The only arginine at this binding site sits in a loop between two target helices. It is a positive charge beside a surface built largely from leucine, isoleucine, valine and alanine, so a binder here must satisfy a greasy groove and a few polar groups at its rim. The target is GD24865, a protein from Neoptera. The binder is a minibinder of 83 residues that meets it with three helices, the second making the most contacts.

Nothing here has been tested at the bench: the structures and the effects on binding are all model predictions.

Target sequence: MPYGHTGVEMLLDRGNKHTYIQCIHQKLYHLTQGDYEEFASIVVAARAAFQITPEGNAQFKDWLQSIKRSKSCKKELWSQINAALQSNSK

Starting binder sequence: MARLILKKMRKTVKKIKKAKKKLKKAKSGKEAEKIQEELEELVDRFLRYNKMFFDLLLTPGVKKESKDFAEISQRIARVARSN

Predicted complex (target, then binder):
């Protein structure tokens, strides 16, 4: 395409990662066990937002480790997050 | 209503995909500029729905919709990355 324009990836990247980071960390503090599957789905959605850019996979990995290190991230939650990420790795 | 927001998000993703294809086929700079404006409006609309859905997450009544939200998020990412 010879015409100058801002691509969909750049338009979506305007603060989208930041929204996921802020929202997920706020919700992580208040999770109950009944919310784990839903939260894991949100993490899958966040990975998709990070993967829009080439540097996003590394950024997602670093961010995901920050969730794992949180005292609010119990072993059961981490297990469900990993299961959801593996189920959606296609 | 979470289900309604997801329906609007899915519809908006389809329109973004179509607008992106139209932009590739644009025959003039003026046509491309018009399609670009449409594309920017659609992405802004998607991001507004996305934030509305985020505000509902982990509240009663939206637990079952979270998997659909993740699917839609993966779909828009694929549309964004496609040529």
């Amino acid at each position: 395409m010879p015409y100058g324009h801002t691509g969909v990836e750049m338009l979506l990247d305007r603060g989208n990662k930041h929204t996921y980071i802020q929202c997920i960390h706020q919700k992580l503090y208040h999770l109950t066990q009944g919310d784990y599957e839903e939260f894991a789905s949100i993490v899958v959605a966040a990975r998709a937002a990070f993967q829009i850019t080439p540097e996003g996979n590394a950024q997602f990995k670093d961010w995901l480790q920050s969730i794992k290190r949180s005292k609010s991230c119990k072993k059961e939650l981490w297990s469900q997050i990993n299961a959801a990420l593996q189920s959606n790795s296609k | 209503m979470a289900r309604l927001i997801l329906k609007k998000m899915r519809k908006t993703v389809k329109k973004i995909k179509k607008a992106k294809k139209k932009l590739k086929k644009a025959k003039s700079g003026k046509e491309a500029e018009k399609i670009q404006e449409e594309l920017e409006e659609l992405v802004d609309r998607f991001l507004r729905y996305n934030k509305m859905f985020f505000d509902l997450l982990l509240t009663p009544g939206v637990k079952k919709e979270s998997k659909d939200f993740a699917e839609i998020s993966q779909r828009i990412a694929r549309v964004a990355r496609s040529n």

Each trial makes one or two replacements in the running best, the strongest design so far. A replacement is carried forward only if the prediction improves. Before reading each outcome, try to guess it from the chemistry.

## Trial 1: Ser66Ala

Ser66 sits on the binder's third helix, where it rests against the target's Glu38. The replacement trims its hydroxyl and leaves a small, nonpolar methyl group.

In terms of binding, Ser66Ala is predicted to be an improvement over the starting design, and it becomes the running best. Ala66 still touches Glu38 and now also reaches the target's Ile42. Nearby, the binder's Leu58 shifts away from Lys27, Leu31 and Glu38 towards Gln26. A likely reason for the gain is that a nonpolar side chain suits Ile42 better than a hydroxyl does.

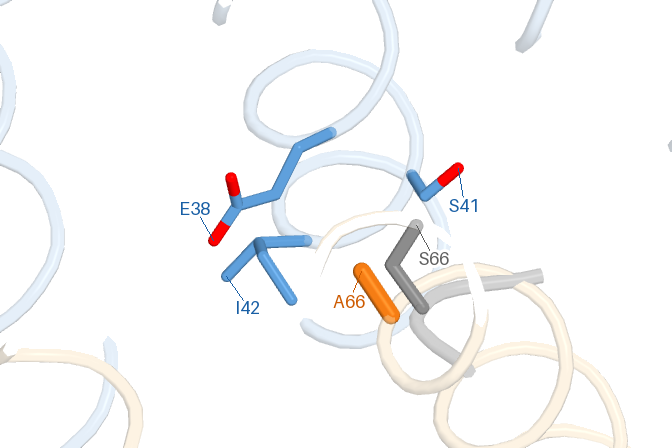
Close-up of Ser66Ala with the target's Glu38, Ser41 and Ile42; the old side chain is gray, the new one orange and the target's residues blue. These views use one predicted model apiece and draw its polar contacts as dashes; the discussion ignores those that don't recur across predictions.

## Trial 2: Ala70Ser

One turn further along the third helix, Ala70 lies against the target's Ser41, Val44 and Ala45. This replacement runs the other way, adding a hydroxyl to a small nonpolar residue.

Within the binder, the Ala70Ser change is predicted to decrease affinity for the target, so Ala70 stays. Ser70 does gain a hydrogen bond from its side chain to the backbone of the target's Ser41, but its contacts with Val44 and Ala45 disappear. The new bond probably does not repay the loss of nonpolar contact.

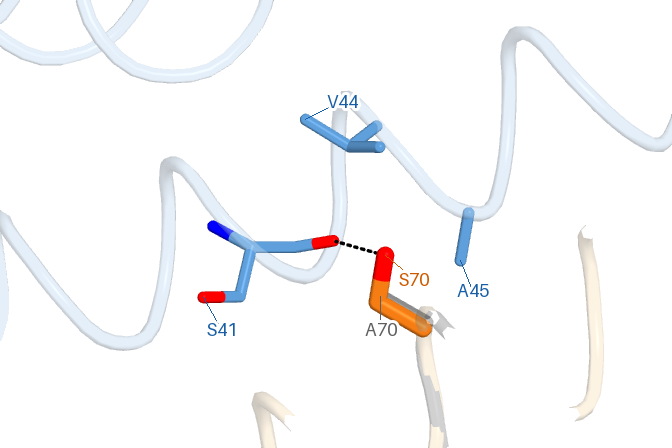
Close-up of Ala70Ser with the target's Ser41, Val44 and Ala45.

## Trial 3: Leu47Gln and Ser73Val

Leu47, on the second helix, presses against the target's Leu12. Ser73, on the third, hydrogen-bonds to the target's Tyr20 and touches Ala45. One replacement makes a greasy position polar; the other does the reverse.

The status of Leu47Gln with Ser73Val: predicted affinity is much diminished versus the running best, and neither replacement is kept. Gln47 now hydrogen-bonds to the backbone of the target's Leu11 and Leu12, while Val73 touches Tyr20 and Ala45 without a hydrogen bond. The binder's Phe46 also loses Leu12, and its Phe69 loses Tyr20. The lost Tyr20 hydrogen bond and the polar group set among leucines may both matter, but the pair cannot be separated.

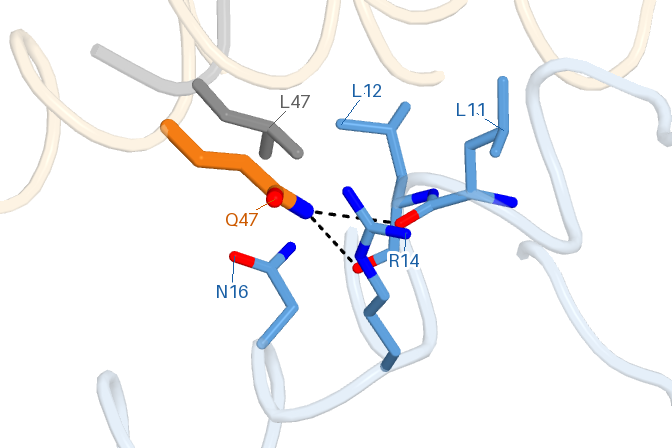
Close-up of Leu47Gln with the target's Leu11, Leu12, Arg14 and Asn16.

## Trial 4: Leu23Phe and Ala80Gly

Leu23, on the first helix, leans on the target's His5. Ala80, near the end of the third, touches the target's Val8 and Glu9. The first replacement adds an aromatic ring, and the second removes a methyl group.

For the variant with Leu23Phe and Ala80Gly, the interface with the target is predicted to bind worse, and the running best stands. Phe23 gains ground, meeting the target's Gly4, His5 and Thr6. Gly80, however, is left with only faint contacts, and the salt bridge between the binder's Asp44 and the target's Arg14 is gone. These losses may outweigh the ring's extra contacts, though the trial does not show which replacement is responsible.

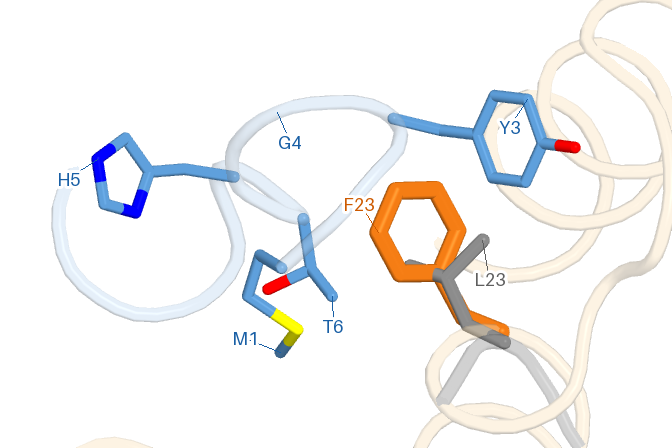
Close-up of Leu23Phe with the target's Met1, Tyr3, Gly4, His5 and Thr6.

## Trial 5: Ala77Gly

Ala77 is on the third helix, its methyl group set against the target's Ala48 and Ile52. Glycine takes that methyl away and changes nothing else in the sequence.

The Ala77Gly variant's grip on the target is predicted to be far looser than before, so Ala77 remains. Gly77 keeps only a faint touch on Ile52, and two neighbors weaken as well: the binder's Ala70 loses Ala45 and its Gln74 loses Val44. Glycine is also known to make helices more flexible, which may add to the cost of the lost contact.

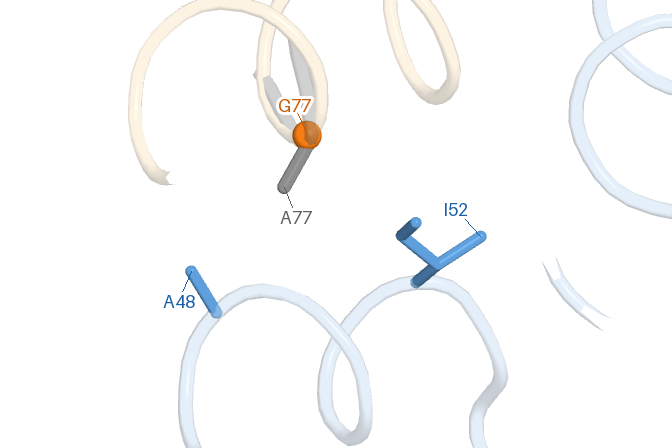
Close-up of Ala77Gly with the target's Ala48 and Ile52.

## Trial 6: Ser28Leu and Val43Thr

Ser28 lies in the loop between the first two helices and only grazes the target's Tyr3. Val43, on the second helix, nestles against the target's Leu11 and Leu12. Here a polar loop residue turns greasy and a greasy helix residue turns partly polar.

In terms of binding, Ser28Leu with Val43Thr is predicted to be a step backward from the running best, and both are dropped. Leu28 makes no lasting contact with the target. Thr43 still touches both leucines, now with a hydroxyl in place of a methyl group, which may suit them less well. With two replacements made together, that remains a suspicion.

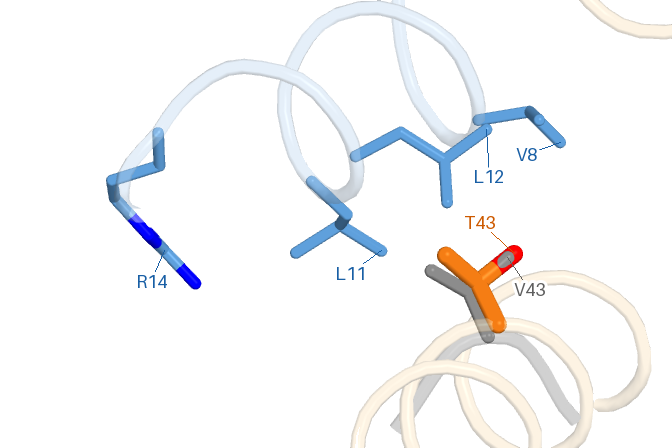
Close-up of Val43Thr with the target's Val8, Leu11, Leu12 and Arg14.

## Trial 7: Ala66Glu and Phe69Leu

Ala66, gained in the first trial, touches the target's Glu38 and Ile42. Phe69, one turn along the third helix, sets its ring against the target's Tyr20 and Ala45. The replacements bring in a negative charge and remove an aromatic ring.

Within the binder, the Ala66Glu and Phe69Leu change is predicted to decrease affinity for the target by a wide margin, so the running best is unchanged. The model cannot settle on how this variant docks, so there are no new contacts to read. A glutamate placed near the target's own Glu38 would be expected to repel it, but the loss of the ring could contribute too.

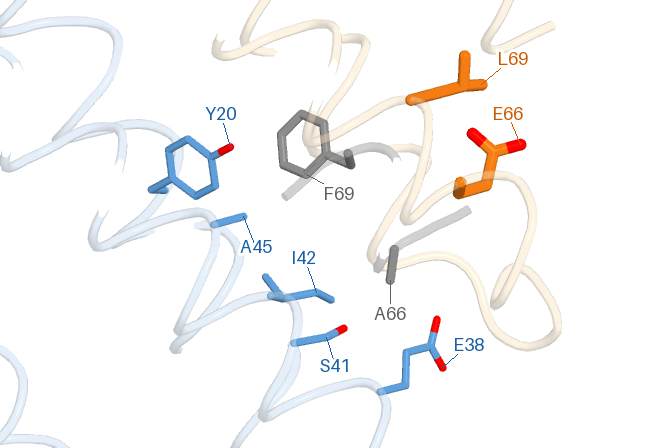
Close-up of Phe69Leu and Ala66Glu with the target's Tyr20, Glu38, Ser41, Ile42 and Ala45.

## Trial 8: Val62Glu

Val62 sits in the loop joining the second and third helices, against the target's Glu38. The replacement again introduces a negative charge, this time alone.

The status of Val62Glu: predicted affinity is greatly diminished versus the running best, and Val62 is retained. Once more the model finds no docking arrangement it trusts, so the new residue's contacts are unknown. Repulsion between two negative charges is the simplest explanation.

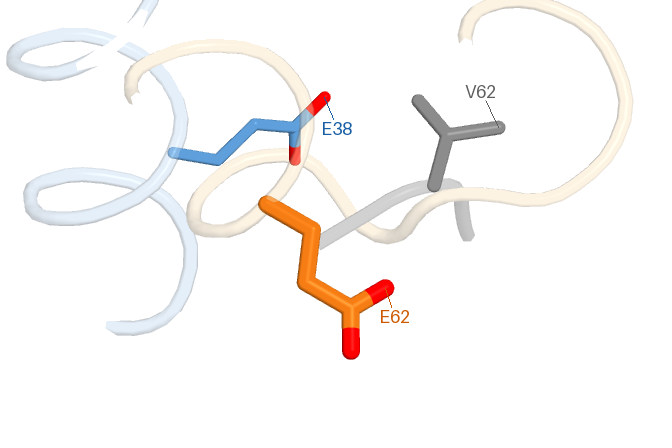
Close-up of Val62Glu, laid onto the earlier design's pose, with the target's Glu38.

## Trial 9: Ala32Ile

Ala32 is at the start of the second helix, touching the target's Tyr3. Isoleucine offers a larger nonpolar surface at the same place.

For the Ala32Ile variant, the interface with the target is predicted to bind about the same, so the running best is not replaced. Ile32 makes no lasting contact with the target, not even with Tyr3. That this costs nothing suggests that the original contact contributes little.

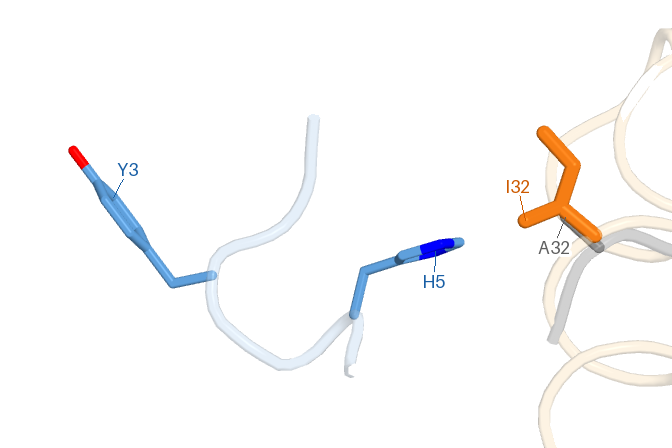
Close-up of Ala32Ile with the target's Tyr3 and His5.

## Trial 10: Gln36Leu

Gln36, one turn further along the second helix, touches the target's His5, and its side chain hydrogen-bonds to the backbone of Thr6. Leucine is similar in size but cannot form that bond.

The Gln36Leu variant's grip on the target is predicted to be looser than before, and Gln36 stays. Leu36 holds on to neither His5 nor Thr6. Losing the hydrogen bond is the likely reason, since leucine has no polar group to replace it.

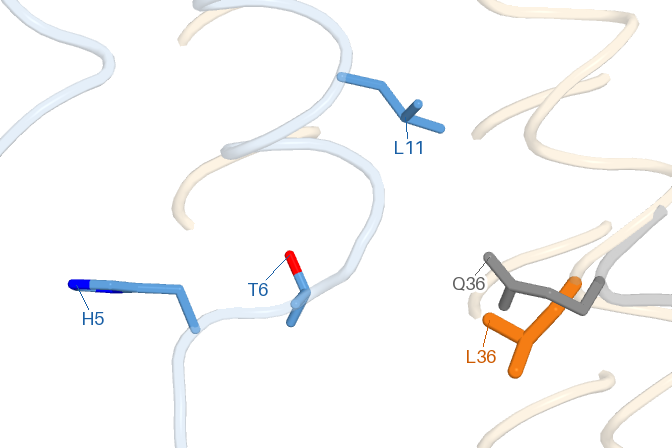
Close-up of Gln36Leu with the target's His5, Thr6 and Leu11.

## Trial 11: Phe54Tyr and Ala80Tyr

Phe54, on the second helix, fits among the target's Thr19, Tyr20 and Cys23. Ala80 again touches Val8 and Glu9. One replacement adds a single hydroxyl; the other turns a very small residue into a large one.

In terms of binding, Phe54Tyr with Ala80Tyr is predicted to be a long step backward from the running best, and neither is kept. Tyr54 loses Cys23. Tyr80 keeps its old contacts and adds Leu12, yet the binder's Ile16 loses Val8 and its Asp44 loses the salt bridge to Arg14. The bulk at position 80 may disturb these neighbors, but the hydroxyl at 54 cannot be ruled out as a cause.

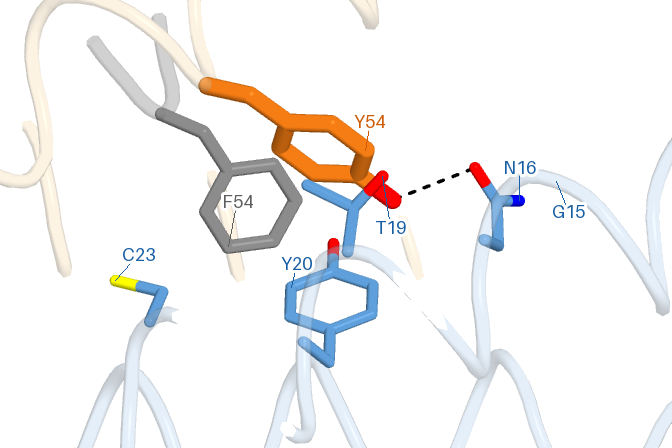
Close-up of Phe54Tyr with the target's Gly15, Asn16, Thr19, Tyr20 and Cys23.

## Trial 12: Lys34Glu and Leu57Trp

Lys34, on the second helix, has no lasting contact with the target. Leu57, near the end of that helix, touches the target's Cys23 and Ile42, and its backbone hydrogen-bonds to Lys27. The replacements reverse a charge away from the interface and put a large aromatic residue within it.

Within the binder, the Lys34Glu and Leu57Trp change is predicted to increase affinity for the target, and the pair enters the running best. Glu34 still touches nothing on the target. Trp57 meets Ile24, Lys27, Phe39 and Ile42, adds a hydrogen bond to Glu38 and keeps the backbone bond to Lys27. Its broad, mostly nonpolar ring system plausibly explains the gain, although the two replacements were not tried apart.

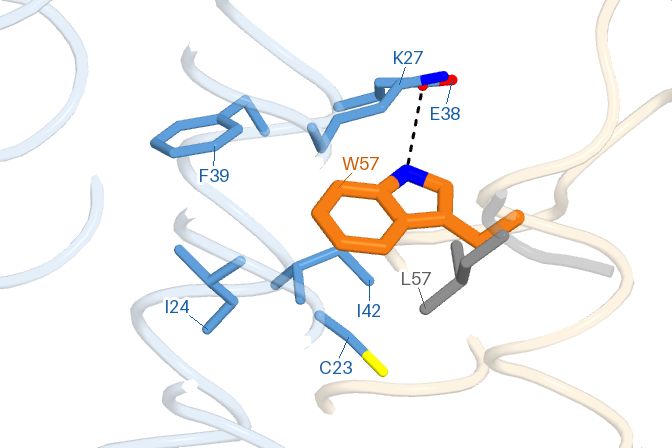
Close-up of Leu57Trp with the target's Cys23, Ile24, Lys27, Glu38, Phe39 and Ile42.

## Trial 13: Leu23Met and Trp57Ala

Leu23 now makes only slight contact with the target's His5. Trp57 holds the set of contacts just described. The replacements swap one flexible nonpolar residue for another and cut the tryptophan back to a methyl group.

The status of Leu23Met with Trp57Ala: predicted affinity is much diminished versus the running best, so Trp57 and Leu23 remain. Met23 finds no lasting contact. Ala57 keeps only the backbone hydrogen bond to Lys27, which does not depend on the side chain. The missing ring system is the likelier cause, given how little Leu23 was touching.

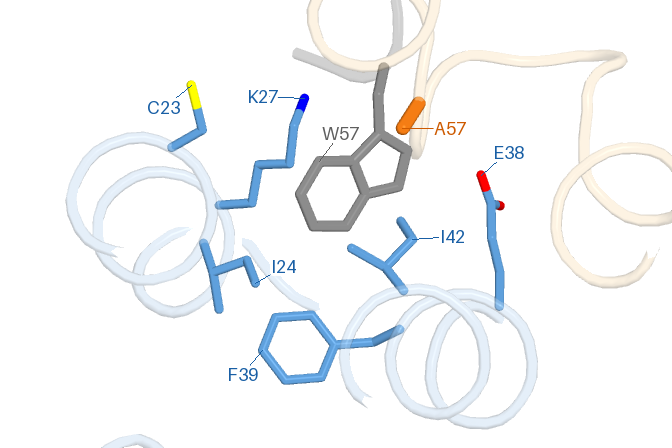
Close-up of Trp57Ala with the target's Cys23, Ile24, Lys27, Glu38, Phe39 and Ile42.

## Trial 14: Leu39Val

Leu39, on the second helix, rests on the target's Val8. Valine is also nonpolar but shorter.

For the Leu39Val variant, the interface with the target is predicted to bind no differently, and the running best stays as it is. Val39 has only light contact with Val8 and Leu11. The position seems to tolerate a smaller side chain.

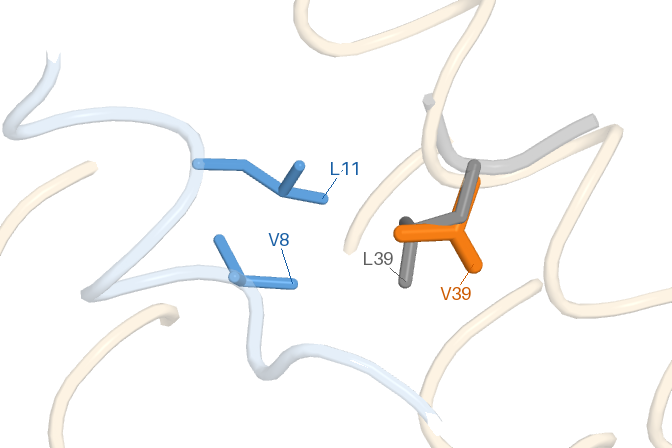
Close-up of Leu39Val with the target's Val8 and Leu11.

## Trial 15: Leu39Gln and Phe46Tyr

Leu39 comes up again, still against Val8, along with Phe46, which touches the target's Leu12 from the same helix. Both replacements add polarity.

The grip of the variant with Leu39Gln and Phe46Tyr is predicted to be about as tight as before, so neither is carried forward. Gln39 still touches Val8, and Tyr46 still touches Leu12. Keeping these contacts may be why the added polar groups do no visible harm.

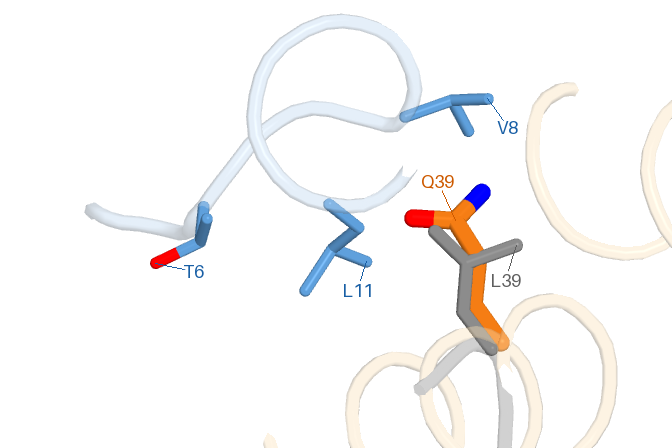
Close-up of Leu39Gln with the target's Thr6, Val8 and Leu11.

## Trial 16: Leu47Ile and Leu58Phe

Leu47 touches the target's Leu12 and Asn16. Leu58, near the end of the second helix, lies against Cys23, Gln26 and Lys27. One replacement changes the branching of a side chain, and the other adds a ring.

In terms of binding, Leu47Ile with Leu58Phe is predicted to be a step backward from the running best, and both leucines are kept. Phe58 touches the same three residues as before. Ile47 trades Asn16 for Gly15, and the salt bridge from the binder's Asp44 to Arg14 is lost. That lost charge pairing may contribute, but the contacts do not say which replacement is to blame.

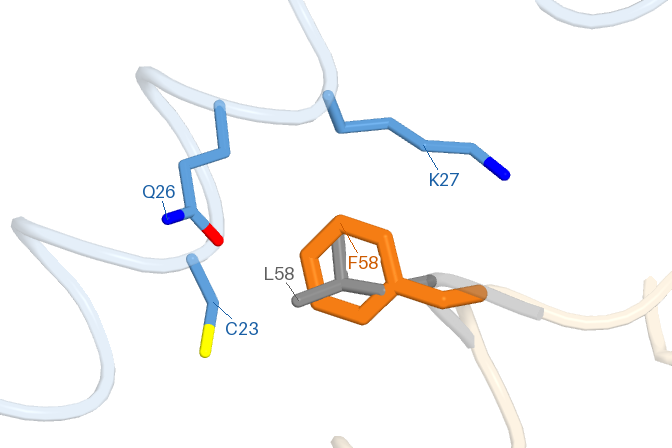
Close-up of Leu58Phe with the target's Cys23, Gln26 and Lys27.

## Trial 17: Ala32Leu

Ala32 now touches both Tyr3 and His5 of the target. Leucine, like the isoleucine tried earlier, is larger and nonpolar.

Within the binder, the Ala32Leu change is predicted to leave affinity for the target essentially unaltered, and Ala32 stays. Leu32 has no lasting contact with the target, while the binder's Leu23 picks up His5. Greater size again brings no benefit here, perhaps because the contacts at this edge matter little.

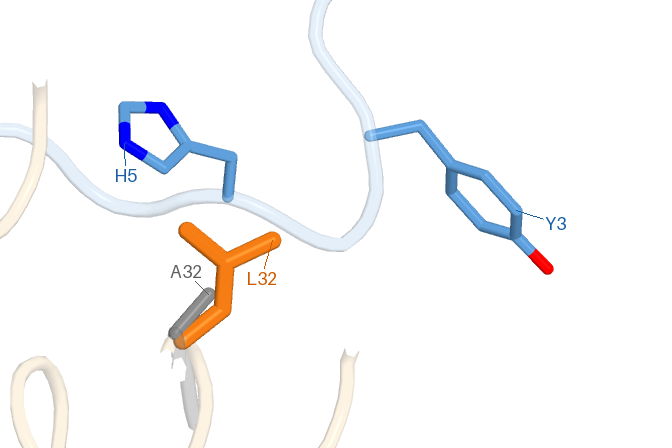
Close-up of Ala32Leu with the target's Tyr3 and His5.

## The best design

The overall best is the running best from Trial 12, which carries Ser66Ala, Lys34Glu and Leu57Trp. It is predicted to bind far better than the starting design, and the model is confident of its docked pose.

Final binder sequence: MARLILKKMRKTVKKIKKAKKKLKKAKSGKEAEEIQEELEELVDRFLRYNKMFFDLWLTPGVKKEAKDFAEISQRIARVARSN

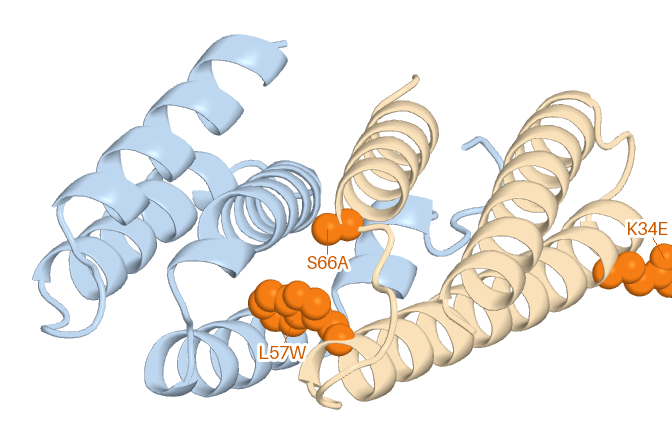
The whole final complex, with the target in pale blue, the binder in pale orange and the side chains that differ from the start as orange spheres.

## What this target wants from a binder

The predictions favor a large aromatic residue at binder position 57, where tryptophan spans Ile24, Lys27, Phe39 and Ile42 and bonds to Glu38. Both trials there paired it with another replacement, so the support is strong but not isolated.

On the third helix, they favor small nonpolar residues. Alanine does better than serine at 66 and 70, and far better than glycine at 77. Position 80 also seems to suit alanine, though glycine and tyrosine were each tried only in company.

Position 36 needs a side chain that can hydrogen-bond to the backbone of Thr6, as glutamine does. Asp44 is worth preserving opposite Arg14: its salt bridge is missing from several weaker variants, though never as the only change.

Avoid new negative charge near the target's Glu38. Val62Glu shows this alone, and Ala66Glu agrees within a pair. Treat Leu47, Phe54, Leu58, Phe69 and Ser73 with care, since variants changing them fare worse, always alongside another replacement. Positions 32 and 39 are more forgiving, so they offer room for changes made for other reasons.